Mutations in a minibinder designed against nuclear transport factor 2

The target was nuclear transport factor 2 from Euplotidae. The site lay mainly on two helical stretches and the loops near them, where a small nonpolar patch was bordered by acidic and other polar side chains.

Target sequence: MSDFQTVGEQFCEHYYKTISENRDDLAQLYTEDSMMTYEGDPIKGGAAIMEKLNGLPKISHKVITFDAQPSVGDGIVCMIGGDLIIEGNENPVKFAQTFHLQKGGDFGYYCLNDMFRLNYG

Starting sequence of the 93-residue binder: SNSNSKVLAKVLEELENEKGERVSVLIQVTKESVRAYIFKNGGRRRVKAFSTEKEYEEFVEEIKEFIEDEKILEIVLERLEEQFEIFLEIRAQ

All structures were computed, and every change in binding described here comes from how a structure prediction model rated the variant's interface, with nothing measured.

The starting binder laid three strands across the site. Its Leu12, Leu26, Tyr37 and Phe39 covered the patch formed by target Ala27, Ala47 and Met50. Around them, salt bridges joined binder Lys10 to target Glu51, binder Arg22 to target Glu32 and Asp33, and binder Arg35 to target Asp24. Each trial was built on and compared with the best design so far, called the parent.

In trial 1, Lys10→Gly + Glu14→Phe was predicted to diminish binding greatly. Both positions were on the binder's first strand, where Lys10 had formed its salt bridge with target Glu51 and Glu14 had only grazed target Lys44. The variant could not be placed on the target with confidence. Glycine removes the charge and tends to weaken strands, while phenylalanine adds nonpolar bulk, but their effects were not separated.

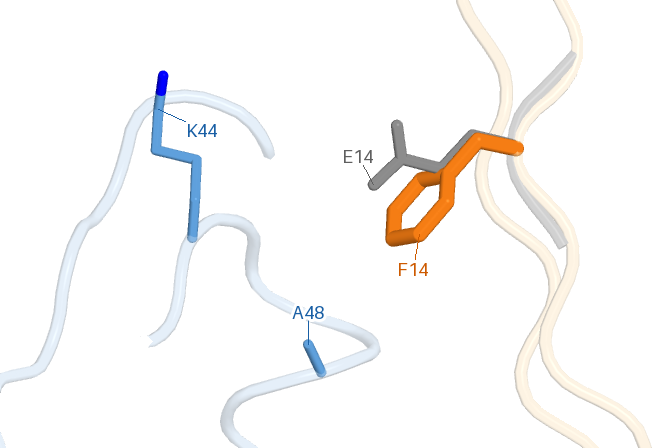
Glu14→Phe laid onto the parent's pose near target Lys44 and Ala48, with the old side chain gray, the new one orange and target residues blue. In every panel, a dashed line is a polar contact in that particular model; only those that persist from model to model count as bonds in the text.

Trial 2 introduced Ser3→Gly + Tyr37→Phe, which outperformed the parent in silico. On the binder's third strand, Phe37 kept the ring's packing against target Asp24, Ala27 and Met50 but gave up the hydroxyl's hydrogen bonds to Asp24 and Asn54. Binder Ser3 had rested on target Arg23, whereas Gly3 lightly brushed target Arg23, Asn54, Leu56 and Pro57. Binder Ser1 gained a backbone-to-backbone hydrogen bond with that arginine, perhaps because glycine let the terminus resettle. Neither mutation could be credited alone, and both were carried forward.

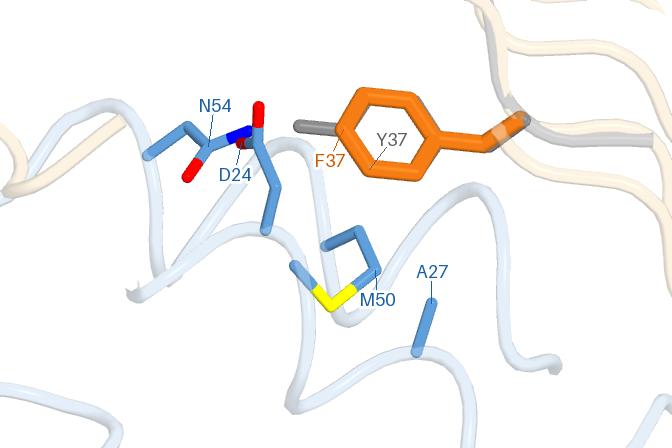
Tyr37→Phe with target Asp24, Ala27, Met50 and Asn54.

Arg45→Phe, in trial 3, gave a much poorer predicted binder. From a binder loop, the arginine had hydrogen-bonded to the backbone of target Ala27, Gln28 and Tyr30 and leaned on target Gln28. With phenylalanine, no reliable arrangement of the complex emerged. A rigid, bulky ring may have fitted badly against this polar stretch of backbone.

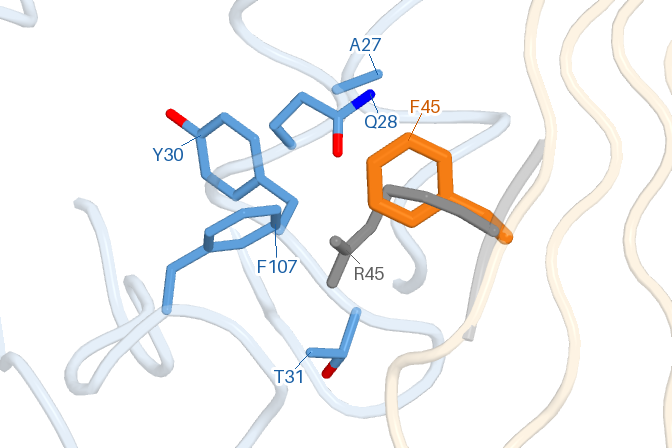
Arg45→Phe laid onto the parent's pose, with target Ala27, Gln28, Tyr30, Thr31 and Phe107.

Trial 4 tested Lys10→Gly alone, and it underperformed in silico. The salt bridge and packing with target Glu51 disappeared, and glycine made no lasting contact. Binder Leu12 picked up packing against that glutamate, but binder Ser1 lost its bond to target Arg23. The lysine therefore seemed useful, for its charge or its support of the strand. The milder drop than in trial 1 suggested that Glu14→Phe had added harm there, although the parents differed.

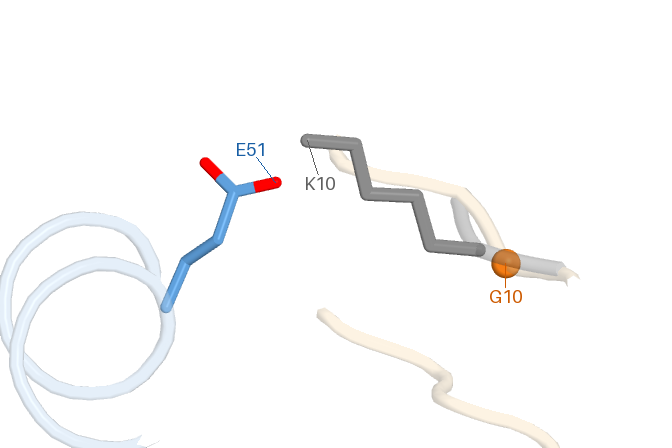
Lys10→Gly with target Glu51.

In trial 5, Arg45→Pro was predicted to boost binding and was carried forward. In place of the arginine's hydrogen bonds, proline nestled against target Ala27 and Gln28, and its backbone formed a hydrogen bond with the latter. Elsewhere, binder Ser24 gained a hydrogen bond to target Glu32 and binder Arg44 settled on target Phe107, while binder Arg22 lost its salt bridge to Glu32. Proline may have fixed the loop in a favorable shape. Since the arginine was dispensable, the result of trial 3 probably reflected the phenylalanine itself.

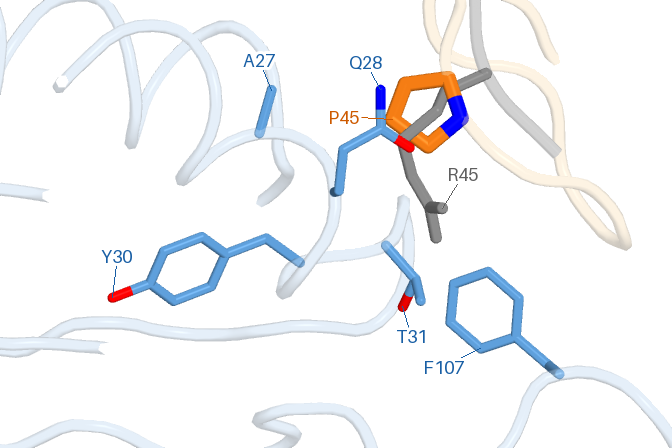
Arg45→Pro with target Ala27, Gln28, Tyr30, Thr31 and Phe107.

Phe39→Tyr, in trial 6, left predicted binding about the same and was not kept. This third-strand ring had lain among target Ala27, Tyr30, Thr31, Glu32, Gly46, Ala47 and Met50. Tyrosine added a hydrogen bond to the backbone of target Ala27 but no longer packed against Tyr30 or Met50. The site apparently had room for a hydroxyl without rewarding it.

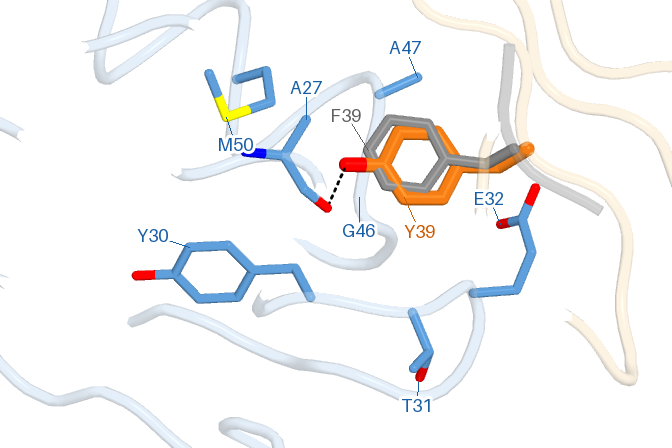
Phe39→Tyr with target Ala27, Tyr30, Thr31, Glu32, Gly46, Ala47 and Met50.

Trial 7 introduced Asn4→Leu, which underperformed badly in silico. In the binder's N-terminal loop, Asn4 had rested against target Lys58, and the leucine variant had no dependable docked position. A small polar residue may suit this charged edge, or the loop's shape, better than a branched hydrophobic one. The modest original contact did not explain so large a drop.

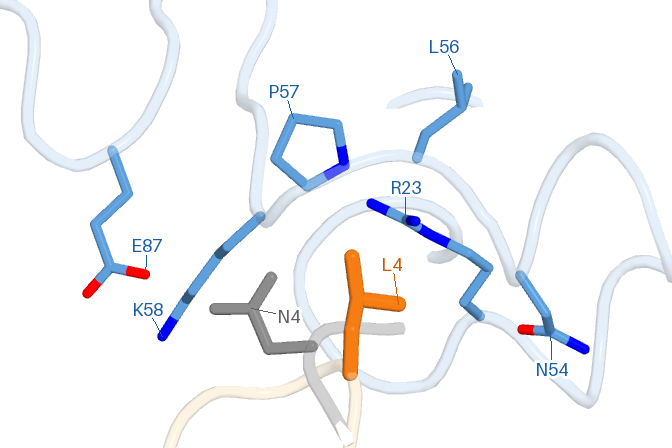
Asn4→Leu with target Arg23, Asn54, Leu56, Pro57, Lys58 and Glu87.

With Val25→Ala, trial 8 produced a better predicted binder, which became the parent. This second-strand position only skimmed target Ala47 before and after, so its own contacts did not explain the gain. Nearby, binder Arg22 and Ser24 gained hydrogen bonds to the backbone of target Glu32 and Ala47, respectively. Binder Lys10 stopped packing against target Glu51 but kept the salt bridge. The smaller side chain may have let the strand seat itself differently.

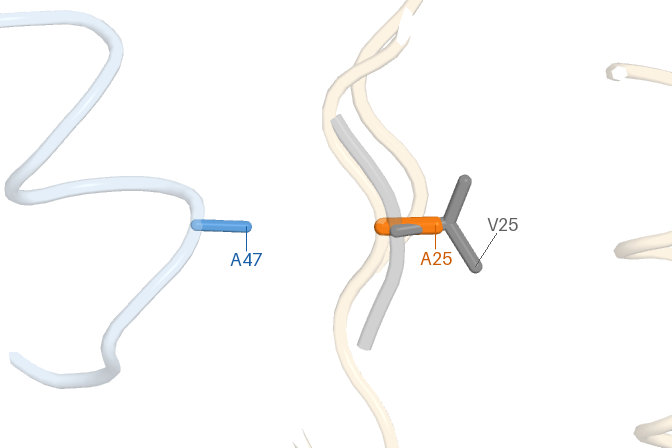
Val25→Ala with target Ala47.

Trial 9 repeated Phe39→Tyr on the new parent, and the two performed about equally in silico. Tyrosine again bonded to the backbone of target Ala27, this time keeping all the ring's packing partners, and binder Val47 also came against that alanine. The cost of taking a hydroxyl out of water may have offset the new bond in both trials. Phenylalanine was retained.

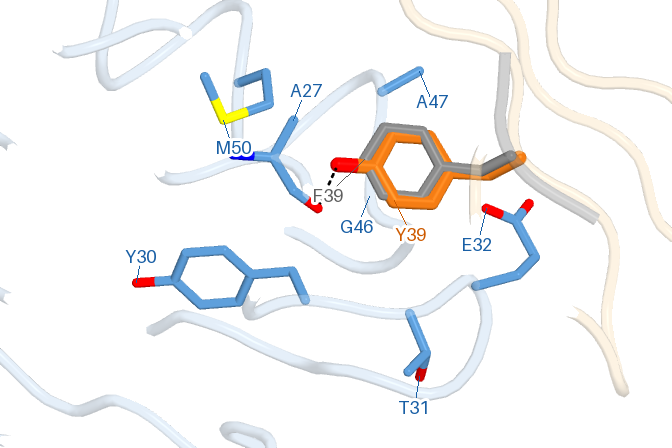
Phe39→Tyr among target Ala27, Tyr30, Thr31, Glu32, Gly46, Ala47 and Met50.

In trial 10, Glu14→Pro was predicted to diminish binding sharply. Binder Glu14 had made only glancing contact with target Lys44 and Ala48, and proline grazed target Glu32 instead. The binder shifted, losing the Lys10 salt bridge to target Glu51, the Leu12 packing on target Ala47 and the hydrogen bond from its own Gln28 to target Asn54. Proline lacks the backbone NH used in strand pairing, so it probably distorted the sheet that presented these residues.

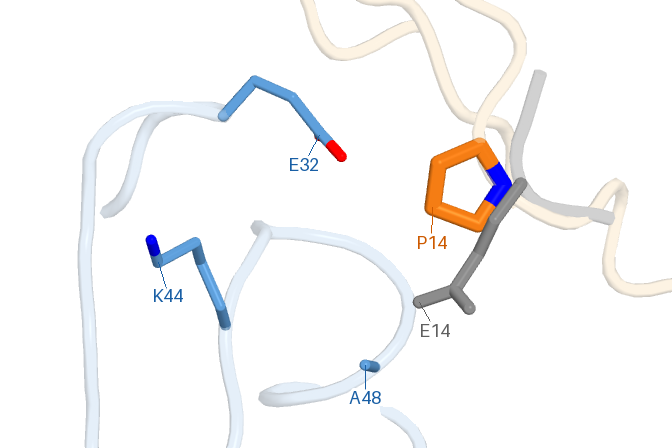
Glu14→Pro with target Glu32, Lys44 and Ala48.

The binder mutation Gln28→Asn, in trial 11, made little difference to predicted binding and was not adopted. Glutamine had reached from the second strand to hydrogen-bond with target Asn54, whereas the shorter amide scarcely touched it. Binder Lys10 regained its packing against target Glu51. Either the hydrogen bond contributed little or the recovered packing compensated.

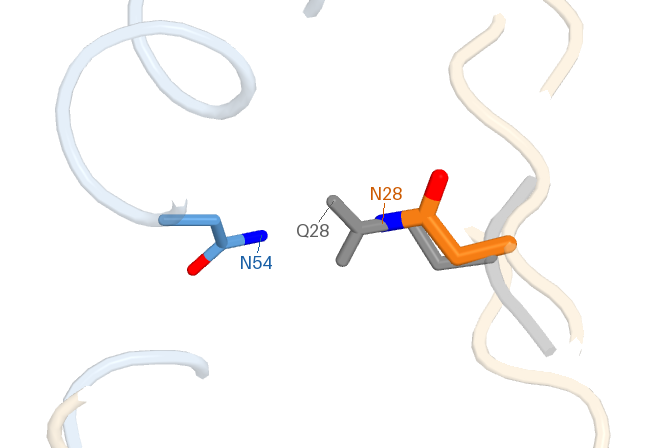
Binder Gln28→Asn with target Asn54.

Leu12→Glu made the variant of trial 12 a far poorer predicted binder. From the first strand, leucine had covered target Ala47, and with glutamate the complex could not be modelled confidently. The mutation put a negative charge over a nonpolar spot and close to target Glu51, so both lost hydrophobic contact and repulsion were plausible causes.

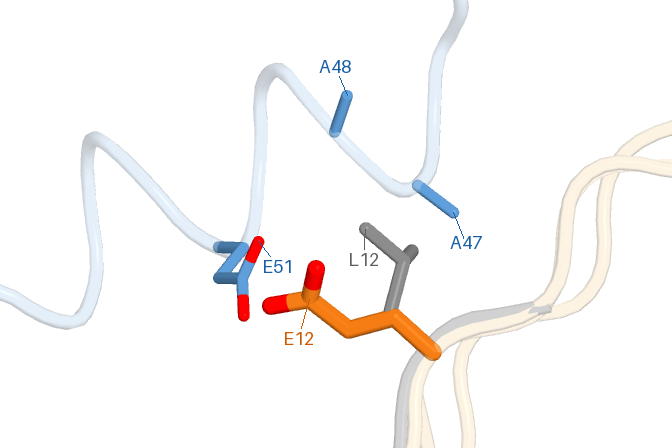
Leu12→Glu laid onto the parent's pose, with target Ala47, Ala48 and Glu51.

Trial 13 combined Arg22→Gln + Leu26→Phe and underperformed by a wide margin in silico. Binder Arg22 had packed against target Glu32, bonded to its backbone and formed a salt bridge with target Asp33, but glutamine held no steady contact. Binder Leu26 had covered target Ala47, Met50 and Glu51, whereas phenylalanine met target Ile86 and Asn89 in a shifted pose. Binder Ser24 lost its bond to target Ala47, and binder Arg44 left target Phe107. Lost charge, excess central bulk or both could have displaced the binder.

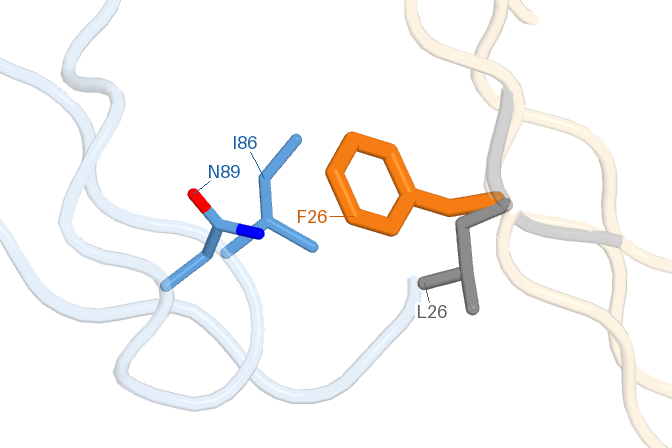
Leu26→Phe with the parent laid onto the new pose, showing target Ile86 and Asn89.

In trial 14, Arg22→Gln + Gln28→Lys was predicted to diminish binding greatly. Binder Gln22 only brushed target Glu32, Asp33 and Lys44. Binder Lys28 kept a hydrogen bond to target Asn54 and added a salt bridge with target Asp24, and the backbone of binder Gly42 bonded to target Asp33. However, binder Phe37 came away from target Met50. The mutation shared with trial 13 pointed to a need for arginine beside the acidic loop, though it was never tested alone.

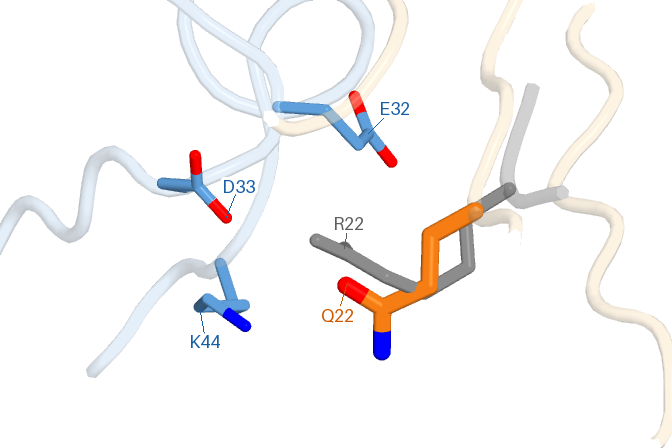
Arg22→Gln with target Glu32, Asp33 and Lys44.

Glu65→Gly, in trial 15, roughly matched the parent in silico and was not kept. The position lay in the binder's first helix, where neither residue made sustained contact with the target. Glycine can destabilize a helix, but no such cost was evident in predicted binding.

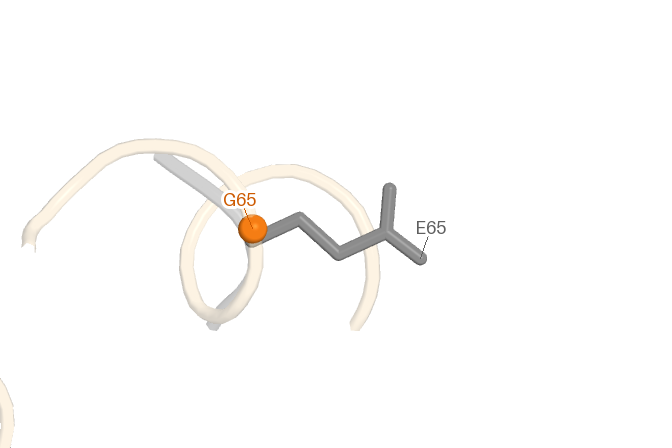
Glu65→Gly, with no target residue close enough to be drawn.

Trial 16 paired Leu26→Val + Gln28→Ile and yielded a much poorer predicted binder. Valine still touched target Ala47 and Glu51 but no longer reached Met50. Isoleucine replaced the hydrogen bond to target Asn54 with packing, and binder Ser24 lost its bond to the backbone of target Ala47. Because losing the Asn54 bond had been tolerated in trial 11, the shortened side chain at position 26 was a reasonable suspect, but the branched isoleucine could also have been responsible.

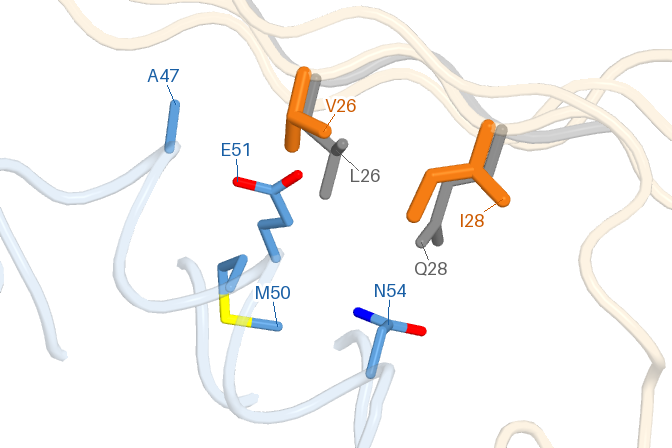
Leu26→Val + Gln28→Ile with target Ala47, Met50, Glu51 and Asn54.

In trial 17, Lys6→Pro + Glu74→Asn left predicted binding essentially unchanged, and the parent was retained. Binder position 6 lay in a loop and position 74 in the second helix. Neither engaged the target steadily before or after, which probably explained the tolerance.

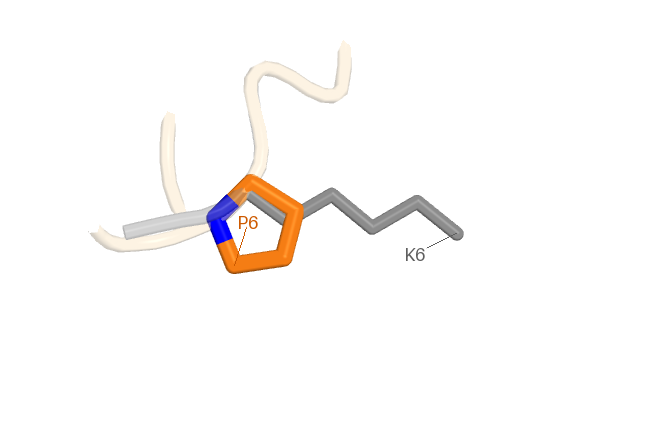
Lys6→Pro, with no target residue close enough to be drawn.

The best design overall came from trial 8 and carried Ser3→Gly + Val25→Ala + Tyr37→Phe + Arg45→Pro. It far outperformed the starting design in silico, and its interface was predicted with confidence.

Final sequence: SNGNSKVLAKVLEELENEKGERVSALIQVTKESVRAFIFKNGGRPRVKAFSTEKEYEEFVEEIKEFIEDEKILEIVLERLEEQFEIFLEIRAQ

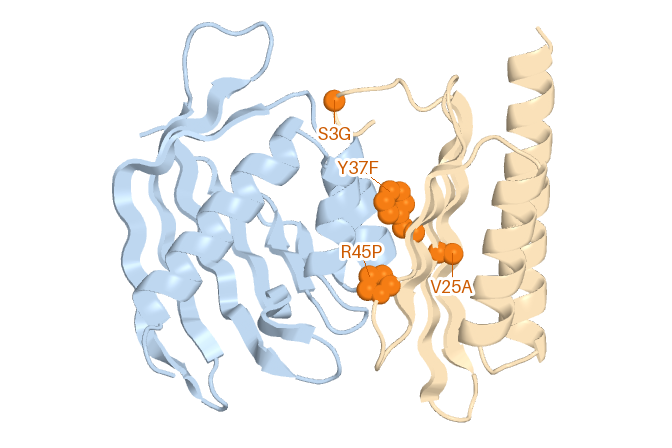
The whole final complex, with the target pale blue, the binder pale orange and side chains that differ from the start as orange spheres.

Taken together, the predictions favored an intact sheet with a closely fitted nonpolar center: binder Leu12 over target Ala47, binder Leu26 reaching target Met50, and aromatic rings at binder positions 37 and 39 against target Ala27 and Met50. Phenylalanine sufficed at both, with tyrosine equivalent at 39. At the acidic rim, they favored positive side chains, with binder Lys10 facing target Glu51 and, on less direct evidence, binder Arg22 facing target Glu32 and Asp33. Binder Arg35 paired with target Asp24, Ser24 bonded to target Glu32 and Ala47, and Arg44 engaged target Asp106 and Phe107, although these positions were never varied. Near target Asn54, either glutamine or asparagine served at binder position 28.

The predictions also favored compact residues that may help seat this surface, namely alanine at binder position 25 and proline at loop position 45. They disfavored glycine at 10, an acid at 12, proline within the strand at 14, leucine at 4 and phenylalanine at 45. Paired mutations further cautioned against resizing Leu26 or removing the charge of Arg22.